The target is the chromosome partitioning protein ParA from Bacteroidota, possibly a single domain of it: MGKIIAIANQKGGVGKTTTAINLAAALAILENKVLLIDADPQANATSGVGVVGDQISITTYECLTENADPHDGIVSTQTPNLDLLPSSIDLVGAEIELVNAEDREFKMRQLIEKSSR

The starting design is a minibinder of 63 residues: EIIILVFDLSAFLGDDPSEDEIERFLKGMLEGYEVDDDAIKKNAKKLAKKPDAPKVVLEARLN

Folding the sequences together gives this model.
Amino acid sequence: MGKIIAIANQKGGVGKTTTAINLAAALAILENKVLLIDADPQANATSGVGVVGDQISITTYECLTENADPHDGIVSTQTPNLDLLPSSIDLVGAEIELVNAEDREFKMRQLIEKSSR
Amino acid sequence: EIIILVFDLSAFLGDDPSEDEIERFLKGMLEGYEVDDDAIKKNAKKLAKKPDAPKVVLEARLN
Repeated sequence: MGKIIAIANQKGGVGKTTTAINLAAALAILENKVLLIDADPQANATSGVGVVGDQISITTYECLTENADPHDGIVSTQTPNLDLLPSSIDLVGAEIELVNAEDREFKMRQLIEKSSR
Repeated sequence: EIIILVFDLSAFLGDDPSEDEIERFLKGMLEGYEVDDDAIKKNAKKLAKKPDAPKVVLEARLN
């Protein structure tokens, strides 16, 4: 049974990041396979799970703006059962593209769909 | 598998989206998943209230 939990706010606060990291870790400890997708320009969830810039190639930016395959960007974390699709500061630049995009909800939906395979 | 998606709504809708725009975005991104329509509407109202800078959590299932 596939499940998605979306955690959001407006204007990059840090509260959603702590919730996302803690929930992801708890579910992974309970032996669920968890994919954390960081689609926040500040990349706080990415850094919070210990993924550093040298490990990062394909991010949510490329997936949302260039139709990149998220499986090319998914990395393992130090927590067993917990993988991450990282974010990067480049997502700040995508805001102009995404705010003006007619199909922005479709871009997010495609990211979710491609990630769940 | 469980996907946890964390995002900033303003990156997709800008600084002052209407409640209707937020609702449409949340429904659209979760199309194909089973999600409580009342939860979408409640969370869209929370996100439209900028002064509270609220965090929302929305769960959807693939049946």

The site spans the target's β-strands around Lys3 to Asn9 and Val34 to Asp38, with neighboring loops and helices. The binder's first strand runs between these two segments, hydrogen bonding to both, and its second strand pairs with the other edge of the first segment. Binder helices lie against the target's Glu95 to Ile112 region. All structures and binding effects described here are computed, and none has been measured. Each round mutates the binder and is compared with the baseline, the best design up to that point.

Round 1 changes Arg24 to Lys and Ala60 to Val, and the pair is predicted to be harmful. Binder position 24, in the second helix, stays positive but no longer sits close to the like charge of target Arg104. Val60, in the second strand, keeps its backbone hydrogen bonding to target Ile4, while binder Ile3 and Leu5 lose contact with that residue. Crowding by the branched valine is possible, but neither mutation is isolated.

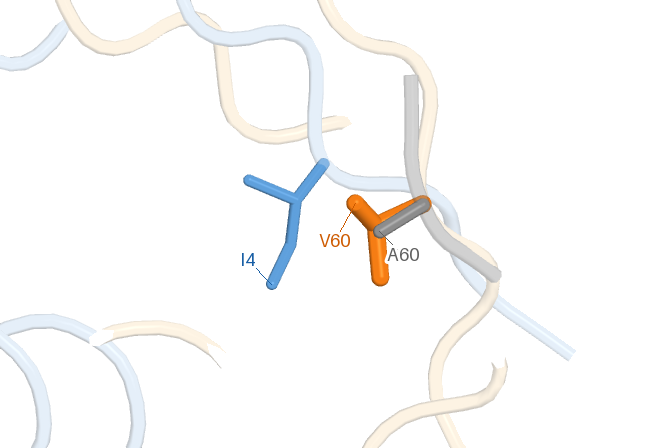
Ala60 to Val beside target Ile4, with the old side chain in gray, the new one in orange and the target in blue. Throughout, dashed lines are the polar contacts of just the one model drawn; the text follows the consensus of the predictions, so the two can differ.

Round 2, Asp15 to Ser with Phe25 to Asn, is predicted to be harmless but brings no gain. Binder loop position 15 only grazes target Gln10 in either form. Phe25 rests against target Arg104, Glu105 and Met108, whereas Asn25 just reaches Glu105. New hydrogen bonds from the backbone of binder Ala11 and Gly14 to target Glu95 may offset that loss. The baseline stays.

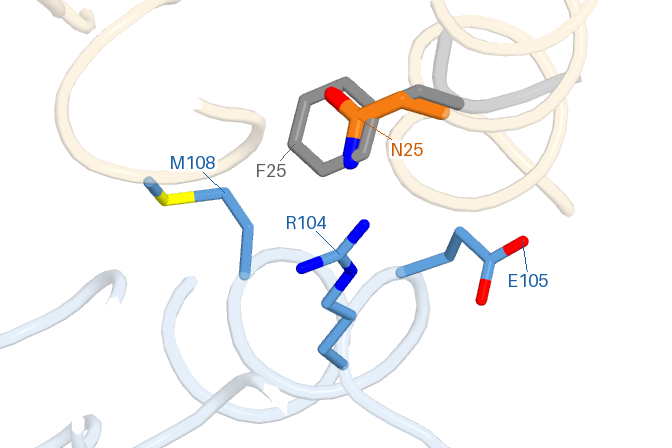
Phe25 to Asn, with target Arg104, Glu105 and Met108.

In round 3, Ala11 to Phe and Glu59 to Asp give a design predicted to bind worse. In the binder's first helix, Ala11 meets target Pro41 and Glu95, and the ring extends this to Leu91, Ala94 and Leu98. Asp59 preserves the salt bridge to target Lys3. Despite the added hydrophobic contact, binder Ile3, Leu5 and Val6 each lose a neighbor on the target, perhaps because the first strand sits less well.

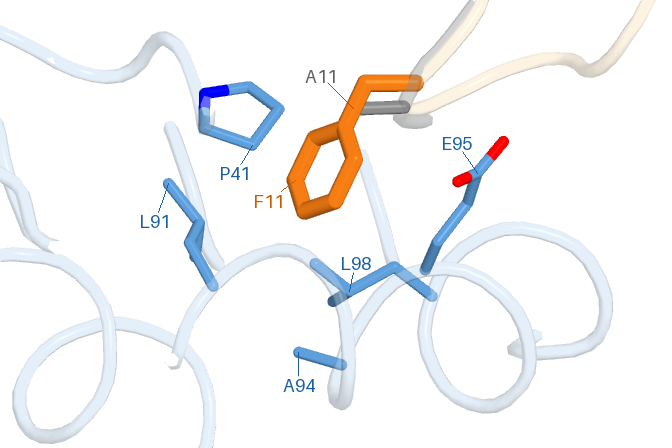
Ala11 to Phe, with target Pro41, Leu91, Ala94, Glu95 and Leu98.

Round 4 combines Ile2 to Lys with Tyr33 to Arg and is disfavored by the calculation. Binder Ile2 lies against target Leu27 and Asn32 and pairs with the backbone of Lys33 and Leu35. Lys2 instead bonds to target Lys3 and Ser115, and the binder shifts on the target. Binder loop residue 33 keeps target Ile4 but loses Ile112. Both mutations put charge on hydrophobic surface, so either could be responsible.

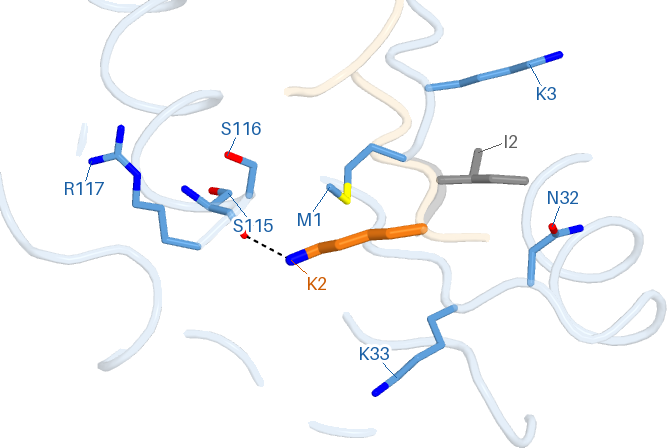
Ile2 to Lys, with target residues including Lys3, Asn32, Lys33 and Ser115.

Round 5 changes Glu31 to Gln and Leu62 to Met, and the pair is predicted to be helpful. Gln31, in a binder loop, gives up the salt bridge to target Arg109. Near the end of the second strand, Met62 retains leucine's contact and backbone pairing with target Gly2 and also reaches Ile4. Its flexible, unbranched chain may fit this edge better, though this round cannot divide the credit. Both mutations enter the baseline.

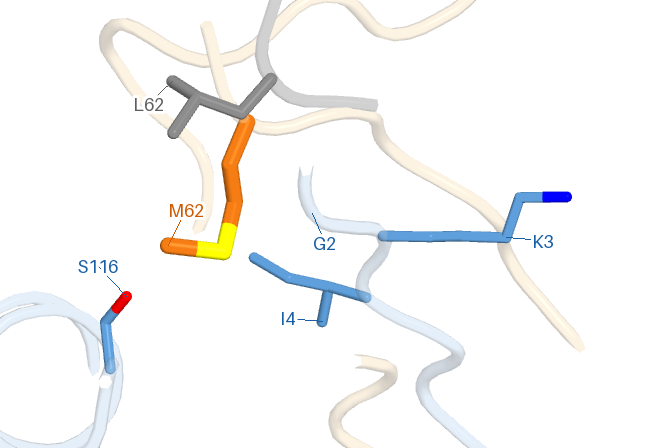
Leu62 to Met, with target Gly2, Lys3, Ile4 and Ser116.

Round 6 makes one mutation, Ala60 to Ile, which is predicted to bind far worse. Isoleucine keeps the backbone pairing with target Ile4 and adds side-chain contact there, but binder Ile4 loses target Ala20 and binder Val56 loses target Ala8. Together with the valine of round 1, this suggests that bulk at position 60 disturbs the fit of the strands.

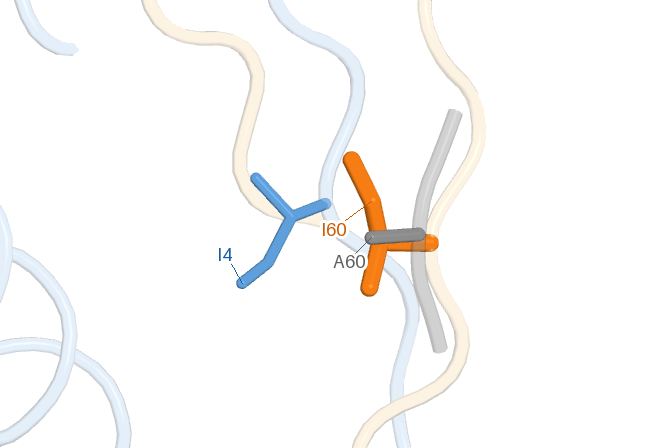
Ala60 to Ile, with target Ile4.

In round 7, Ala11 to Lys is disfavored by the calculation. Lysine still touches target Pro41 and Glu95 and forms a salt bridge with the latter. Elsewhere, binder Glu1 loses a hydrogen bond to target Arg117, and binder Val57 loses target Ile7. The local contacts do not explain the result, although an exposed salt bridge often repays little of the cost of ordering a long side chain.

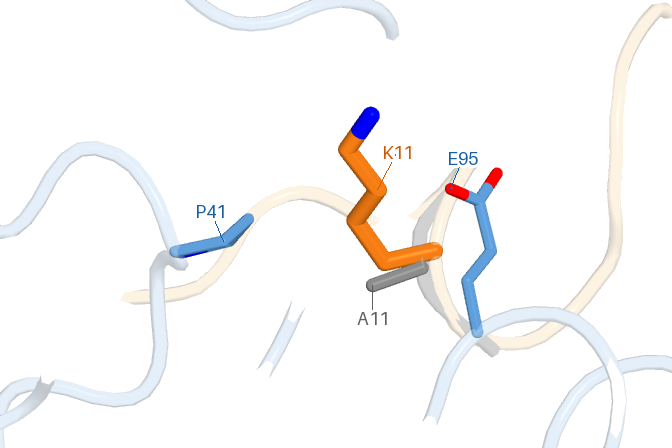
Ala11 to Lys, with target Pro41 and Glu95.

Round 8 changes Asp8 to Pro, and the design is predicted to bind better. Where the binder's first strand meets its first helix, aspartate bonds to the backbone of target Lys11 and Gly12 but lies near the negative Asp40. Proline nestles among target Lys11, Gly12, Lys16, Asp40 and Pro41, and binder Leu9 and Ser10 gain backbone hydrogen bonds to target Gln10. Removing the repulsion and stiffening the junction plausibly outweigh the lost bonds. Pro8 joins the baseline.

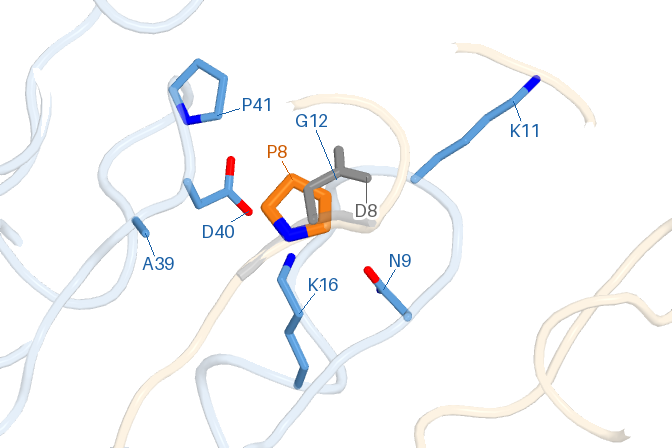
Asp8 to Pro, with target residues including Lys11, Gly12, Lys16, Asp40 and Pro41.

Round 9, Leu5 to Ile with Gln31 to Pro, is predicted to be very harmful. Ile5 keeps the first strand's backbone bonds and its contacts with target Ile37, Met108 and Ile112, adding Ala6. Pro31 settles against target Arg109. However, binder Val56 and Val57 lose side-chain contact with target Ala8 and Ile7. Either a differently shaped core residue or a stiffened loop could unsettle the fold.

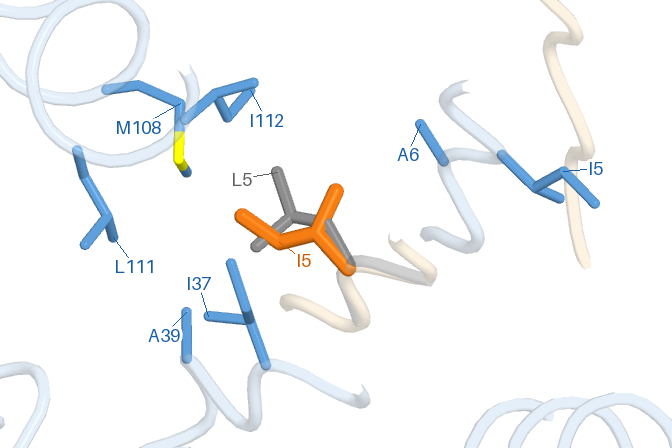
Leu5 to Ile, with target residues including Ala6, Ile37, Met108 and Ile112.

In round 10, Lys55 to Phe is predicted to be harmless, with no clear advantage. Just before the binder's second strand, lysine touches target Lys16 and Thr19. The ring adds Ile7, Asn9 and Gly15, while binder Pro8 loses target Lys16. The position appears to accept either chemistry, and the baseline keeps lysine.

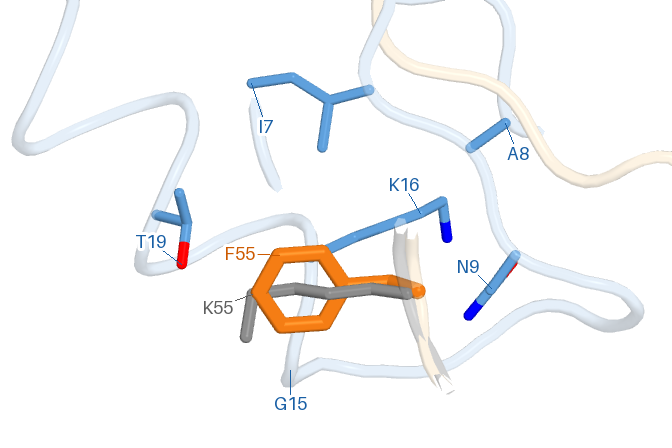
Lys55 to Phe, with target residues including Ile7, Asn9, Gly15, Lys16 and Thr19.

Round 11 changes Glu1 to Met and Leu5 to Met, a combination predicted to bind worse. The binder's first residue trades contact with target Lys33 for backbone pairing with Lys3. Met5 keeps leucine's partners and also reaches target Leu111. As in round 9, binder Val56 and Val57 lose contacts, hinting that leucine's shape matters, although neither round changes position 5 alone.

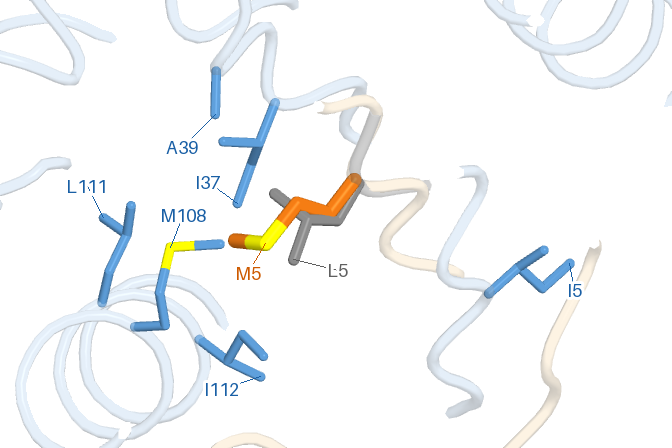
Leu5 to Met, with target residues including Ile37, Met108, Leu111 and Ile112.

Round 12 changes Ala60 to Asn, which is predicted to be harmful. Asparagine adds hydrogen bonds to the backbone of target Gly2 and Ile4 and touches Lys3, but binder Met62 loses its own pairing with Gly2. The amide may compete with the regular strand bonds. Polar or nonpolar, the larger residues at this position appear to fit less well than alanine.

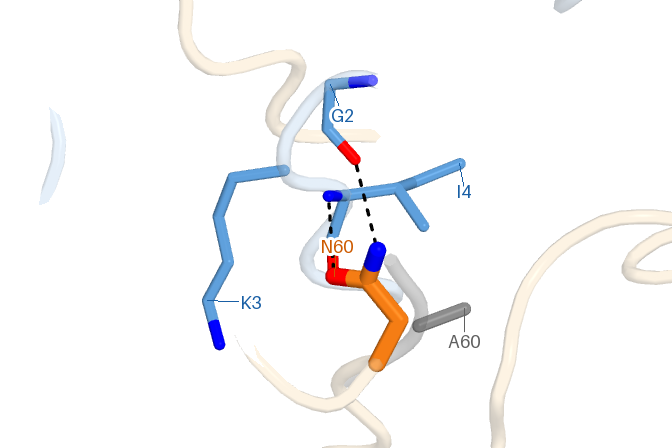
Ala60 to Asn, with target Gly2, Lys3 and Ile4.

In round 13, Leu58 to Arg with Glu59 to Asp is strongly disfavored by the calculation. Arg58 touches target Ile5 but lacks leucine's backbone bonding to Ala6, and Asp59, previously a marginal contact as glutamate, pairs with target Ile4. Binder Val56 loses its backbone bonding to target Ala8, and binder Lys55 leaves target Lys16 and Thr19. The second strand seems to slip out of register, and either mutation could contribute.

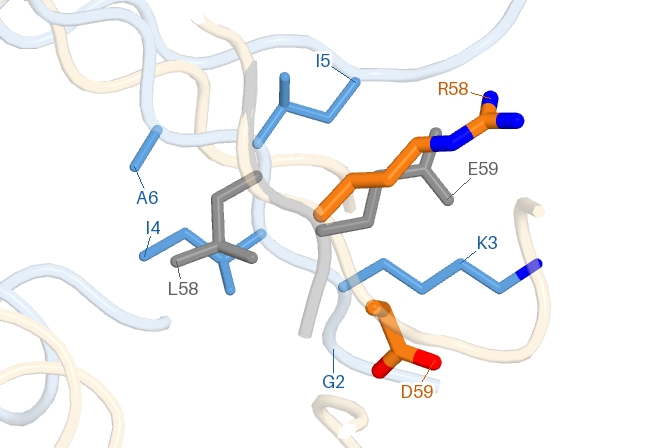
Glu59 to Asp and Leu58 to Arg, with target Gly2 through Ala6.

Round 14, Val6 to Phe with Leu9 to Ile, is predicted to bind much worse. In the first strand, valine fits against target Lys16 and Ala20. The ring keeps Ala20 but exchanges Lys16 for Ile7, Thr17 and Asp40. Ile9 retains its backbone bonds while its side chain moves from target Gln10 to Ala8. The ring may be too large, or the β-branched isoleucine may suit the start of the helix poorly.

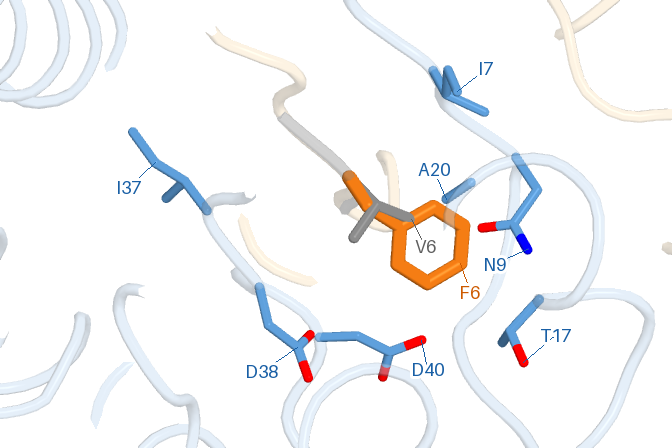
Val6 to Phe, with target residues including Ile7, Thr17, Ala20 and Asp40.

Round 15 changes Ala11 to Lys and Tyr33 to Leu, and the pair is predicted to be harmful. Alanine only skims the target in this baseline, and lysine again forms a salt bridge to target Glu95. Leu33 abandons tyrosine's contacts with target Ile4 and Ile112 for Arg109. Because Lys11 alone is disfavored in round 7, the cost of losing the tyrosine remains uncertain.

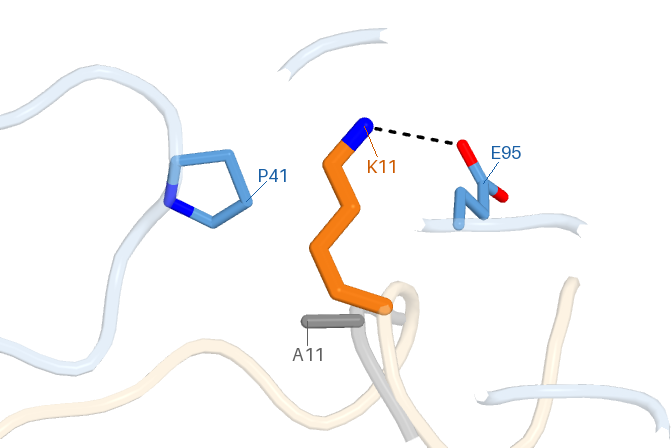
Ala11 to Lys, with target Pro41 and Glu95.

In round 16, Pro8 to Phe with Ala11 to Pro is predicted to be very harmful. Phe8 keeps most of proline's neighbors but loses target Lys16, and Pro11, like alanine, makes only glancing contact. Binder Val6 and Phe25 lose target Ala20 and Met108, respectively. Removing the proline at the junction and placing one in the helix could each distort the backbone.

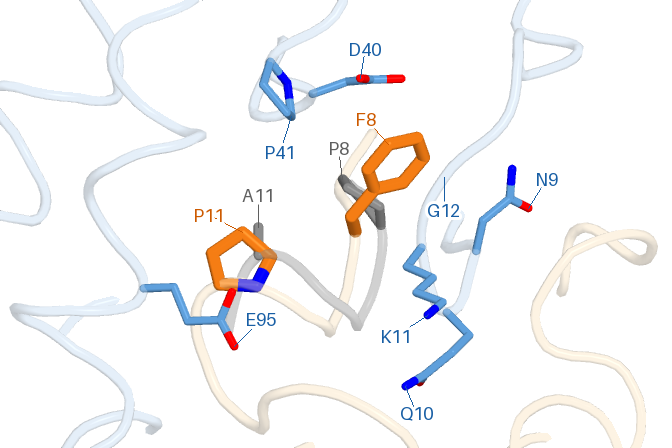
Pro8 to Phe and Ala11 to Pro, with target residues including Lys11, Gly12, Asp40, Pro41 and Glu95.

Round 17 combines Phe25 to Gln with Leu58 to Phe and is strongly disfavored by the calculation. Gln25 keeps target Glu105 but loses Arg104 and Met108. Phe58 retains backbone pairing with target Ala6 and presses against it, while binder Leu5, Val6 and Phe7 each lose a hydrophobic contact. Since a polar residue at position 25 is tolerated in round 2, bulk at 58 is the likelier cause, though it is not isolated.

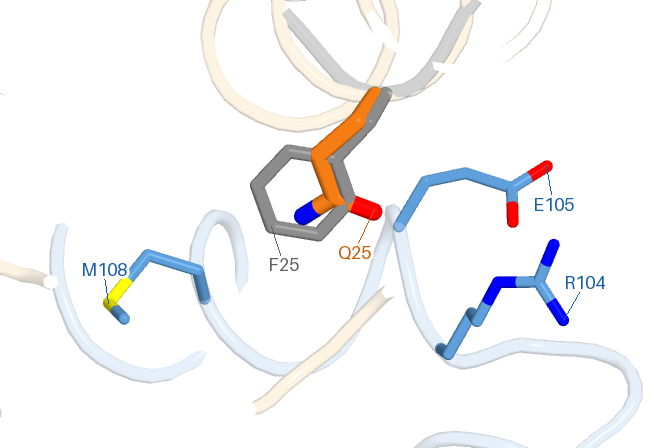
Phe25 to Gln, with target Arg104, Glu105 and Met108.

Round 18 changes Phe7 to Tyr, and the design is predicted to bind worse. Both residues pair with the backbone of target Ile7 and lie against Ala8, Ala39 and Met108, so the contacts offer no explanation. A likely cost is placing a hydroxyl in nonpolar surroundings without a hydrogen-bond partner.

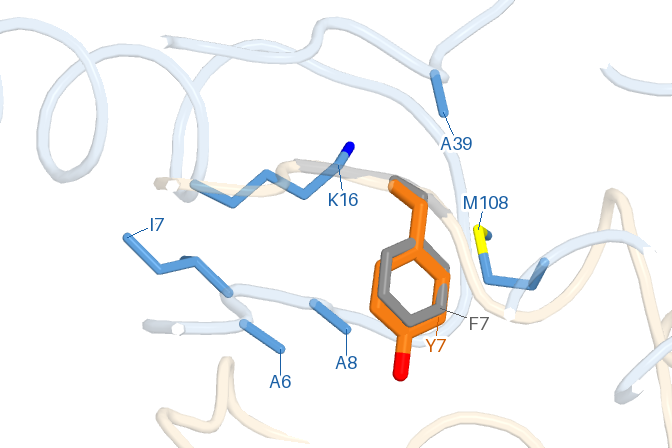
Phe7 to Tyr, with target residues including Ile7, Ala8, Ala39 and Met108.

In round 19, Gln31 to Glu is predicted to be harmless and leaves the baseline unchanged. Glutamate restores the salt bridge to target Arg109, which glutamine hardly reaches, without a clear benefit. This suggests that Met62 supplies the gain in round 5, although the comparison here is made with Pro8 present.

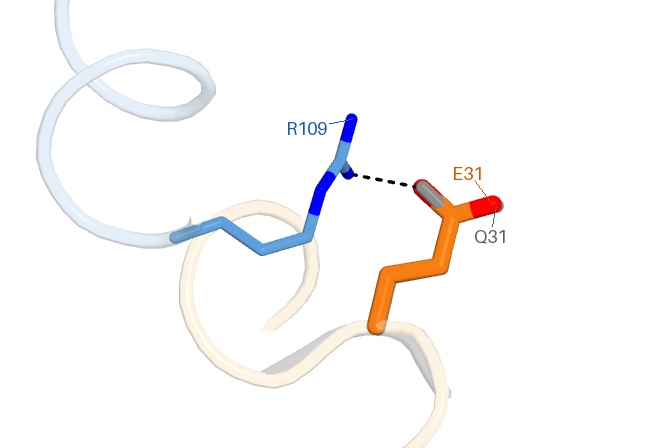
Gln31 to Glu, with target Arg109.

The best design is that of round 8, carrying Asp8 to Pro, Glu31 to Gln and Leu62 to Met. It is predicted to bind far better than the start, and its interface is modelled with confidence.

Its sequence is: EIIILVFPLSAFLGDDPSEDEIERFLKGMLQGYEVDDDAIKKNAKKLAKKPDAPKVVLEARMN

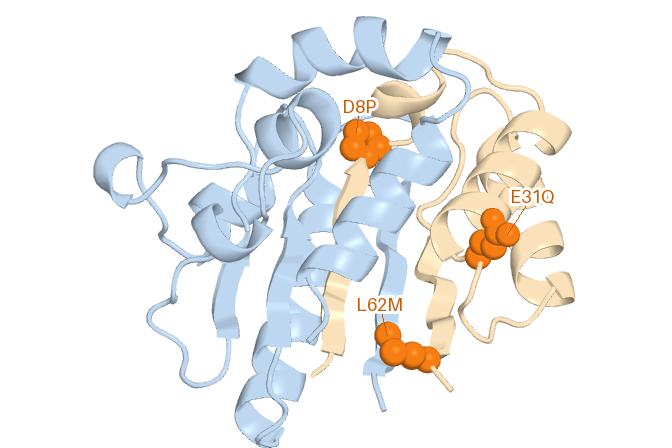
The final complex, with the target in pale blue, the binder in pale orange and the side chains that differ from the start as orange spheres.

For this target, the predictions favor a binder that completes the β-sheet with two strands held in register. The first carries the hydrophobic core through Ile2, Ile3, Ile4, Leu5, Val6 and Phe7, with Leu5 and Phe7 against target Met108. It ends best in a compact, uncharged proline at position 8, beside target Asp40. The second strand, paired with target Gly2 to Ala8, favors a small alanine at 60 and probably leucine at 58 and methionine at 62. Binder Phe12 and Tyr33 cover further hydrophobic surface, and alanine fares best at position 11. Positions 31 and 55, and possibly 25, allow more variety.

The predictions argue against bulk at position 60, a hydroxyl on the ring at 7 and an acid at 8. Less certainly, they also disfavor charged or oversized side chains at the strands' hydrophobic positions. Salt bridges to target Glu95 and Arg109 bring no predicted gain, and added contacts should not come at the expense of strand pairing.